# Mutations in a minibinder against a Bacillaceae NlpC/P60 protein

A loop tyrosine stands out at this site on an NlpC/P60 domain-containing protein from Bacillaceae, its ring met by several side chains of a 94-residue minibinder. The site also includes a neighbouring lysine, a pair of serines and further aromatic residues. All structures and binding effects here are computed, and none comes from experimental measurement.

Target sequence: MATAEAIKSEAVYGDGSNVPVVEVGNKWIGNSVYVFGGGRNQSDIARGRFDCSSFVHWAFNQVGVNLGPLTGTSTETLKHKGTAVSVSEMKPGDIVFFDTYKIDGHVGIYVGDGKFIGAQSSTGVAIADMTTGYWKKTFNGRVKRIIN

Starting binder sequence: QRPEDVEVPVEDLIQATAELIYRRPSPALRELVELLKKNADKEEITLGEFLAAIAEAERRHPSGGAARRYVLSEFGRENPGPKIREAFRRVLAQ

Modelled complex:
């Protein structure tokens, strides 16, 4: 299902094309809840129940990229996907990691302009600014490129 | 520094508690998460404030102290910051 109202990201490729992986999750902003271990079956997904790694897995799946078995997905499995990219070279669609209550305890999808989209424990799926506050302090500099 | 004065990021507490609920479902811990979300506009709260939230959650959903012991034991073991882990351990030892 696609609706024009679900697309809230303005991120684009250098050629001006949309970056679908950063856009597919926009429909869940304000329409989701964070559930640790959630988002690993179709009922959870249909109801907007995600944790950080299952949301990332879901988003890439929506654009035809399989990041491994859904039920086994965690920040630990995702940190081994794709290729490492320096912070200065990160672009929309790269996944970004944070040291929260544990090392690599959170993961999201960079959407450009110092922001990422992810399922956050306090809000569900949201866009957050990683250049200030908690997310700046916890960003650990791990950036992985899945889609070139 | 007293352990109850140590500041802890609210987002860390919510994330860690959500994992503990997954491991062992608990109405008191679900209530604790909701109480912590009311403080989500703060970047950090003190361990004392967190203890007060646990006490309120257990008042609303009695567990005989089981929820408090579980949270403090696990955070004392698994929190990435050694100062934060030590504060949780000291509180649990009391």
């Amino acid at each position: 299902m696609a609706t024009a109202e679900a697309i809230k990201s303005e991120a684009v490729y250098g050629d001006g094309s949309n970056v679908p992986v950063v856009e597919v999750g926009n429909k869940w902003i304000g329409n989701s809840v964070y559930v640790f271990g959630g988002g690993r079956n179709q009922s959870d997904i249909a109801r907007g129940r995600f944790d950080c790694s299952s949301f990332v897995h879901w988003a890439f799946n929506q654009v035809g990229v399989n990041l491994g078995p859904l039920t086994g997905t965690s920040t630990e499995t995702l940190k081994h996907k794709g290729t490492a990219v320096s912070v200065s070279e990160m672009k929309p669609g790269d996944i970004v990691f944070f040291d929260t209550y544990k090392i690599d305890g959170h993961v999201g999808i960079y959407v450009g302009d110092g922001k990422f989209i992810g399922a956050q424990s306090s809000t569900g799926v949201a866009i957050a600014d990683m250049t200030t506050g908690y997310w700046k302090k916890t960003f650990n500099g791990r950036v992985k490129r899945i889609i070139n | 520094q007293r352990p109850e004065d140590v500041e802890v990021p609210v987002e860390d507490l919510i994330q860690a508690t959500a994992e503990l609920i997954y491991r062992r479902p608990s109405p008191a811990l679900r209530e604790l998460v909701e109480l912590l979300k009311k403080n989500a506009d703060k970047e950090e709260i003190t361990l004392g404030e967190f203890l007060a939230a646990i006490a309120e959650a257990e008042r609303r959903h009695p567990s005989g102290g089981a929820a408090r012991r579980y949270v403090l034991s696990e955070f004392g073991r698994e929190n990435p910051g050694p100062k934060i882990r030590e504060a949780f351990r000291r509180v649990l030892a009391q």

The binder's first helix supplies most of the starting interface. Its D12, Q15, A16 and E19 gather around that tyrosine, target Y101, while binder loop residues E43 and P80 also reach the target. Each variant is made from, and compared with, the parent sequence, meaning the best design up to that point.

## E11→A

With E11→A in the binder's first helix, predicted affinity decreases sharply. The glutamate hydrogen-bonds to target S121 and S122, including the backbone of S121, and lies against target Y134 and W135. Alanine keeps only the Y134 contact. Further along the helix, binder I14 loses target S122 and binder A18 loses target Y34.

A carboxylate is well suited to accepting hydrogen bonds from serine hydroxyls and backbone amides, so E11 probably anchors the helix on this loop. The mutation is discarded.

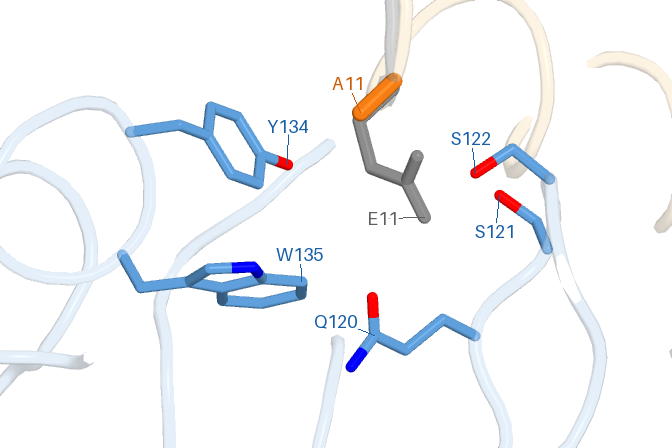
E11→A beside target Q120, S121, S122, Y134 and W135, with the old side chain gray, the new one orange and target residues blue. In every panel, a dashed line is a polar contact in that particular model; a bond that most other predictions lack is treated as absent in the text.

## Q15→L/Y22→S

Predicted affinity decreases for Q15→L/Y22→S, both in the first helix. Leucine adds a contact with target Y34 but cannot make the glutamine's hydrogen bond to target T100. Serine at 22 still touches target F36 but falls short of G37, which the tyrosine reaches.

Binder N79 gains a backbone hydrogen bond with target Y101. However, binder E11 loses its bonds to target S122 and the S121 backbone, and binder I14 parts from S122. This variant alone cannot separate the two mutations, and neither is kept.

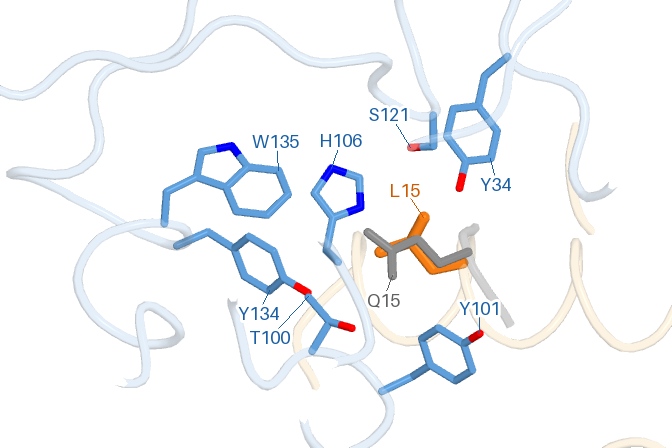
Q15→L among target Y34, T100, Y101, H106, S121, Y134 and W135.

## E43→H/E78→A

The variant E43→H/E78→A decreases predicted affinity. In the parent sequence, loop residue E43 rests on target Y134 and forms a salt bridge with target K137, whereas histidine finds no lasting contact. Position 78, in the binder's fourth helix, only grazes the target as either glutamate or alanine. Binder I14 also loses target S122.

The lost contacts may matter, as may the removal of negative charge near the target's lysines, but the cost cannot be assigned to either mutation. The parent sequence stays.

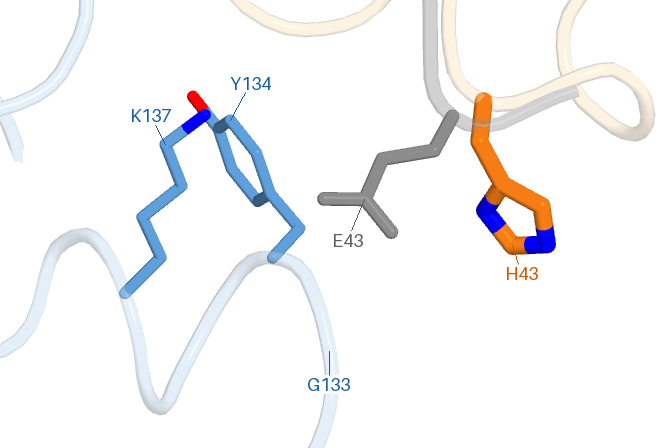
E43→H with target G133, Y134 and K137.

## E19→I/A40→S

Combining E19→I with A40→S brings a large decrease in predicted affinity. On the first helix, E19 hydrogen-bonds to target Y101 and pairs with the positive charge of target K102. Isoleucine preserves the packing against target F36 and Y101 but can make neither polar interaction.

Binder loop residue 40 gives up only a glancing contact with target S122, and binder P80 loses Y101. The missing carboxylate is the likelier cause, although it is not tested alone. Both mutations are dropped.

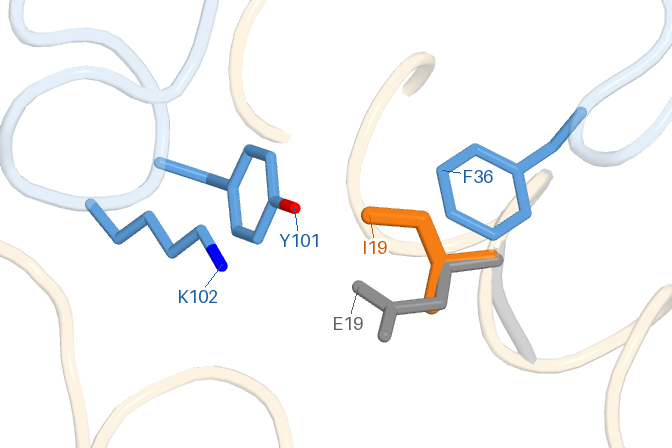
E19→I with target F36, Y101 and K102.

## Q15→L

On its own, Q15→L decreases predicted affinity. Leucine again trades the hydrogen bond to target T100 for contact with target Y34. Binder E11 again loses its bonds to target S122 and the S121 backbone, and here also its contact with target W135.

Since both leucine variants disturb E11, a branched nonpolar side chain one helical turn away may shift the glutamate's seat. The starting design remains the parent sequence.

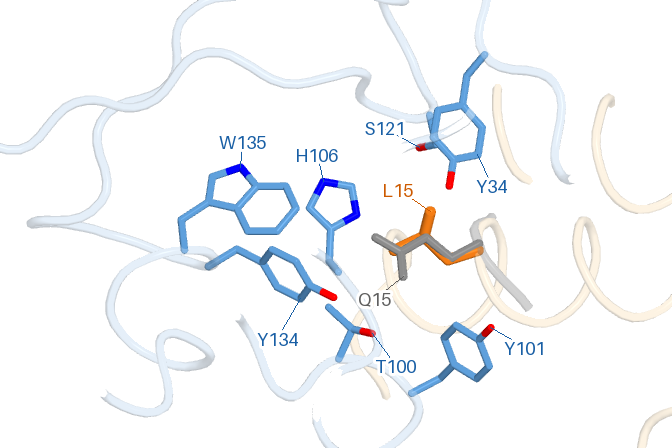
Q15→L surrounded by target Y34, T100, Y101, H106, S121, Y134 and W135.

## A18→N

Predicted affinity is essentially unchanged by A18→N. Alanine and asparagine at this first-helix position both lie against target Y34, and the added amide picks up no hydrogen bond. There appears to be room for a somewhat larger side chain, but no benefit from this one, and the mutation is not carried forward.

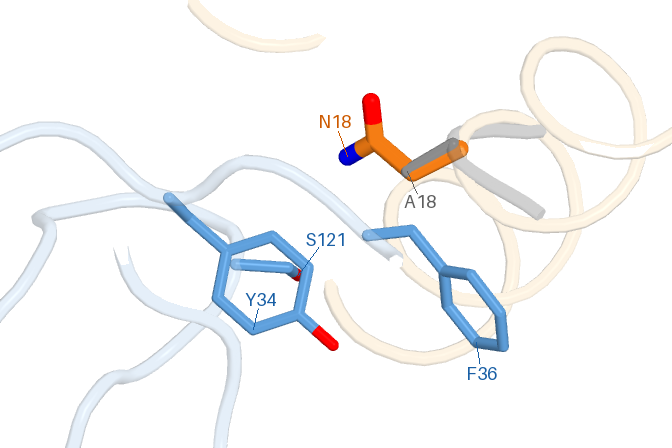
A18→N near target Y34, F36 and S121.

## N79→Y

The binder loop mutation N79→Y increases predicted affinity. Both side chains merely brush target Y101, so the direct contacts do not explain the gain.

Elsewhere, binder E11 adds a hydrogen bond to the backbone of target S122, while binder Q15 and E19 lose packing against target S121 and Y101, respectively. A small adjustment in how the binder sits may be responsible. This variant becomes the parent sequence.

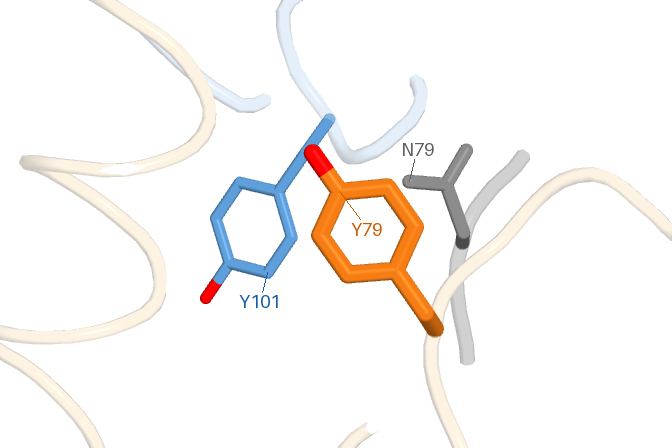
N79→Y next to target Y101.

## E11→F/E19→I

Predicted affinity decreases steeply with E11→F/E19→I. Phenylalanine at 11 reaches target T100, H106 and Q120, and its backbone still bonds to target S121, but the side-chain hydrogen bonds to the serine pair are gone. Isoleucine at 19 forfeits the hydrogen bond to target Y101 and the salt bridge to K102.

Binder D12 also loses its bond to the Y101 backbone and its packing against target Y134, though binder Q15 gains a bond to that backbone. Broader nonpolar contact seems a poor substitute for these glutamates, and the variant is set aside.

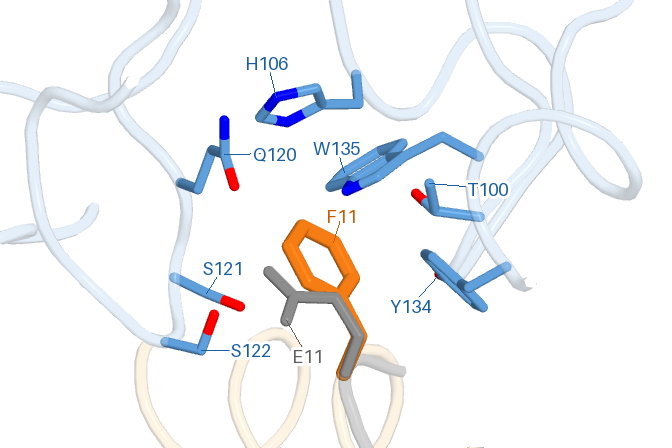
E11→F among target T100, H106, Q120, S121, S122, Y134 and W135.

## E19→S/Y22→L

For E19→S/Y22→L, the decrease in predicted affinity is large. The binder cannot be placed reliably on the target, so there are no new contacts to interpret.

In the parent sequence, these helix positions cover target F36, G37, Y101 and K102. Serine is short and uncharged, and leucine lacks the tyrosine's flat ring, so together they plausibly loosen this end of the helix. Neither is retained.

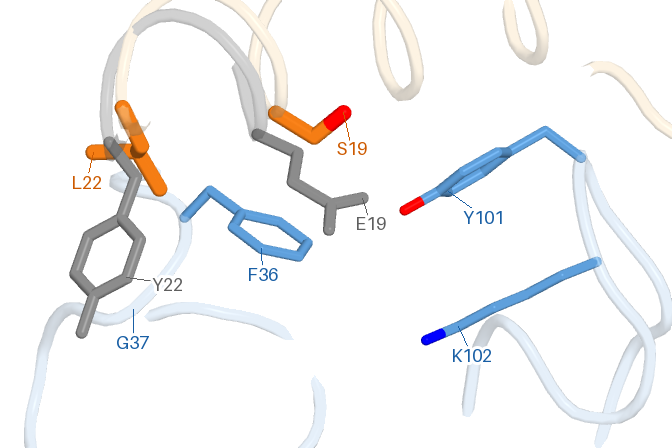
E19→S/Y22→L with target F36, G37, Y101 and K102.

## Q15→F/E43→D

Q15→F/E43→D greatly decreases predicted affinity. Phenylalanine contacts target Y34, T100, Y101, H106, S121 and W135, but gives up the glutamine's hydrogen bonds to T100 and the backbone of target G105. The backbone of binder E11 also loses its bond to S121.

The shorter aspartate at 43 keeps the salt bridge to target K137 but no longer packs against it, G133 or Y134. Crowding at position 15 would fit the leucine results, though a share from E43→D cannot be excluded. The parent sequence is unchanged.

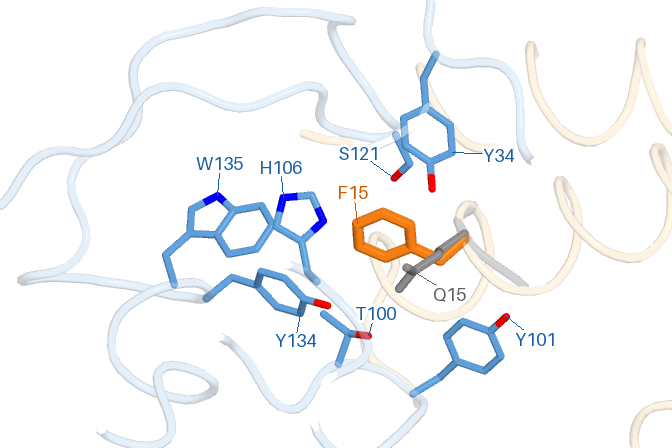
Q15→F among target Y34, T100, Y101, H106, S121, Y134 and W135.

## A16→M/P80→R

Predicted affinity increases with A16→M/P80→R. Methionine on the first helix lies against target Y101, as alanine does. In the binder loop, proline touches only Y101, whereas arginine extends over target D99, Y101, K102 and I103 and hydrogen-bonds to the backbones of D99 and T100. Residue 80 also forms a backbone-to-backbone hydrogen bond with Y101, perhaps because replacing proline frees an amide NH.

Binder Q15 gains contacts with target T100 and S121, while binder K37 and E43 lose packing against target S122 and K137, respectively. The contacts point toward position 80, but methionine may contribute too. Both mutations enter the parent sequence.

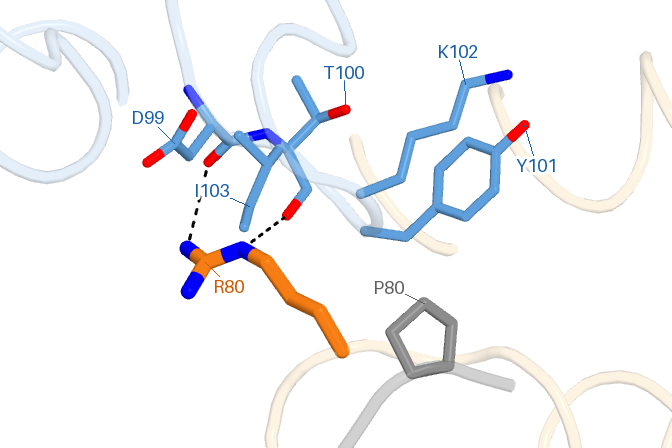
P80→R alongside target D99, T100, Y101, K102 and I103.

## R80→H

R80→H leaves predicted affinity about level. Histidine loses the hydrogen bonds to the backbones of target D99 and T100, yet keeps the backbone bond with Y101 and the contacts with K102 and I103. These shared features probably matter more than the arginine's long reach. The parent sequence retains R80.

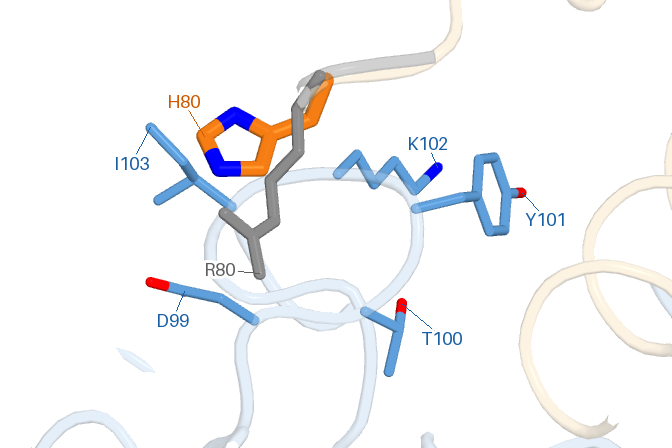
R80→H alongside target D99, T100, Y101, K102 and I103.

## E11→K/Y22→V

A sharp decrease in predicted affinity follows E11→K/Y22→V. Lysine still lies along target Y134 and W135, but it reverses the charge and makes none of the glutamate's hydrogen bonds to target S121 and S122. Valine at 22 keeps target F36 and loses G37.

Binder Q15 also parts from S121, and binder A18 from target Y34. The result agrees with a need for hydrogen-bond acceptors at 11, although valine may add to the cost. The variant is discarded.

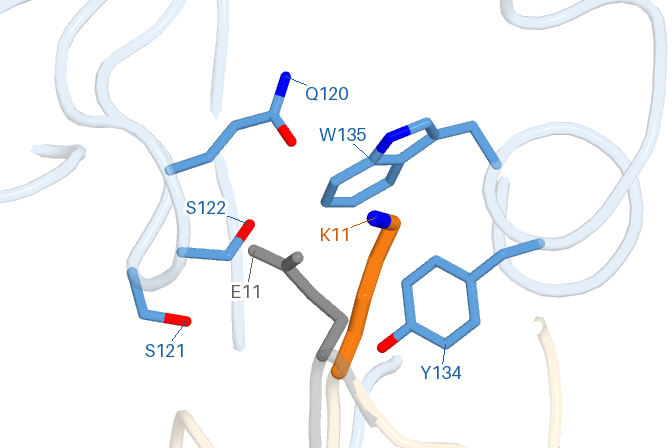
E11→K beside target Q120, S121, S122, Y134 and W135.

## E43→D

With E43→D alone, predicted affinity hardly moves. The shorter side chain loses the salt bridge to target K137 and only skims target G133 and Y134. That bridge therefore appears dispensable in this parent sequence, which also makes phenylalanine the likelier source of the decrease in Q15→F/E43→D. Glutamate stays at 43.

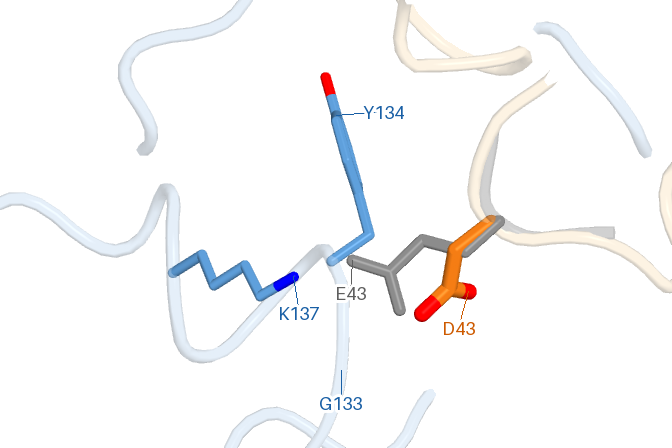
E43→D with target G133, Y134 and K137.

## Q15→G

Predicted affinity holds roughly steady for Q15→G. Removing the side chain eliminates its packing and its hydrogen bonds to target T100 and G105, leaving the bond from the binder's backbone to target S121. Binder E11 loses only its bond to the backbone of target S122.

The glutamine's hydrogen bonds thus seem inessential here. Leucine and phenylalanine more likely suffer from their shape and nonpolar bulk, although they are tested in earlier parent sequences. Q15 is kept.

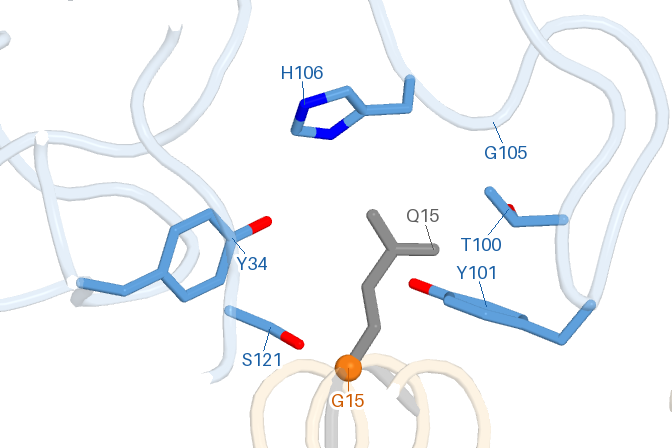
Q15→G among target Y34, T100, Y101, G105, H106 and S121.

## The final design: A16→M/N79→Y/P80→R

The best design overall carries A16→M/N79→Y/P80→R, with a large increase in predicted affinity over the start and a confidently modelled interface. All three new side chains contact target Y101.

Final binder sequence: QRPEDVEVPVEDLIQMTAELIYRRPSPALRELVELLKKNADKEEITLGEFLAAIAEAERRHPSGGAARRYVLSEFGREYRGPKIREAFRRVLAQ

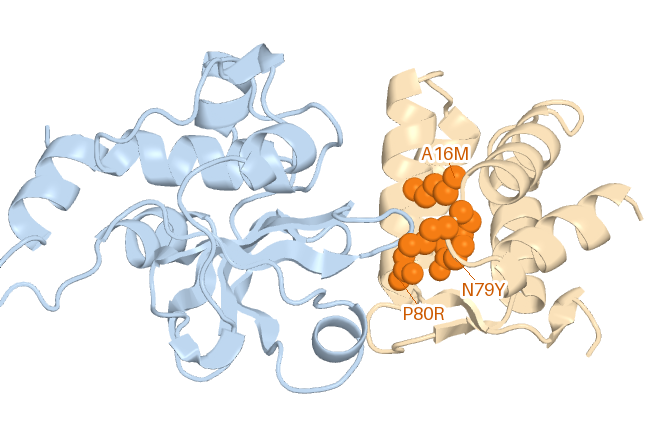
The whole final complex, with the target pale blue, the binder pale orange and the side chains that differ from the start as orange spheres.

## What this target wants from a binder

The predictions favor a helix with glutamates at 11 and 19. Binder E11, which hydrogen-bonds to the target's S121–S122 loop, has the clearest support. Binder E19 engages target Y101 and K102, and the ring of binder Y22 covers target F36 and G37, though the evidence for both comes only from paired mutations. Binder P9, D12 and I14 also line the interface but are untested.

Around target Y101, the predictions favor tyrosine at binder position 79, and methionine at 16 together with arginine or histidine at 80, where the backbone can bond to Y101 and the side chain can reach target K102 and I103. They tolerate asparagine at 18, aspartate at 43 and glycine at 15. They disfavor bulky nonpolar residues at 15 and the replacement of the glutamates at 11 and 19, even when the new side chain touches more of the target.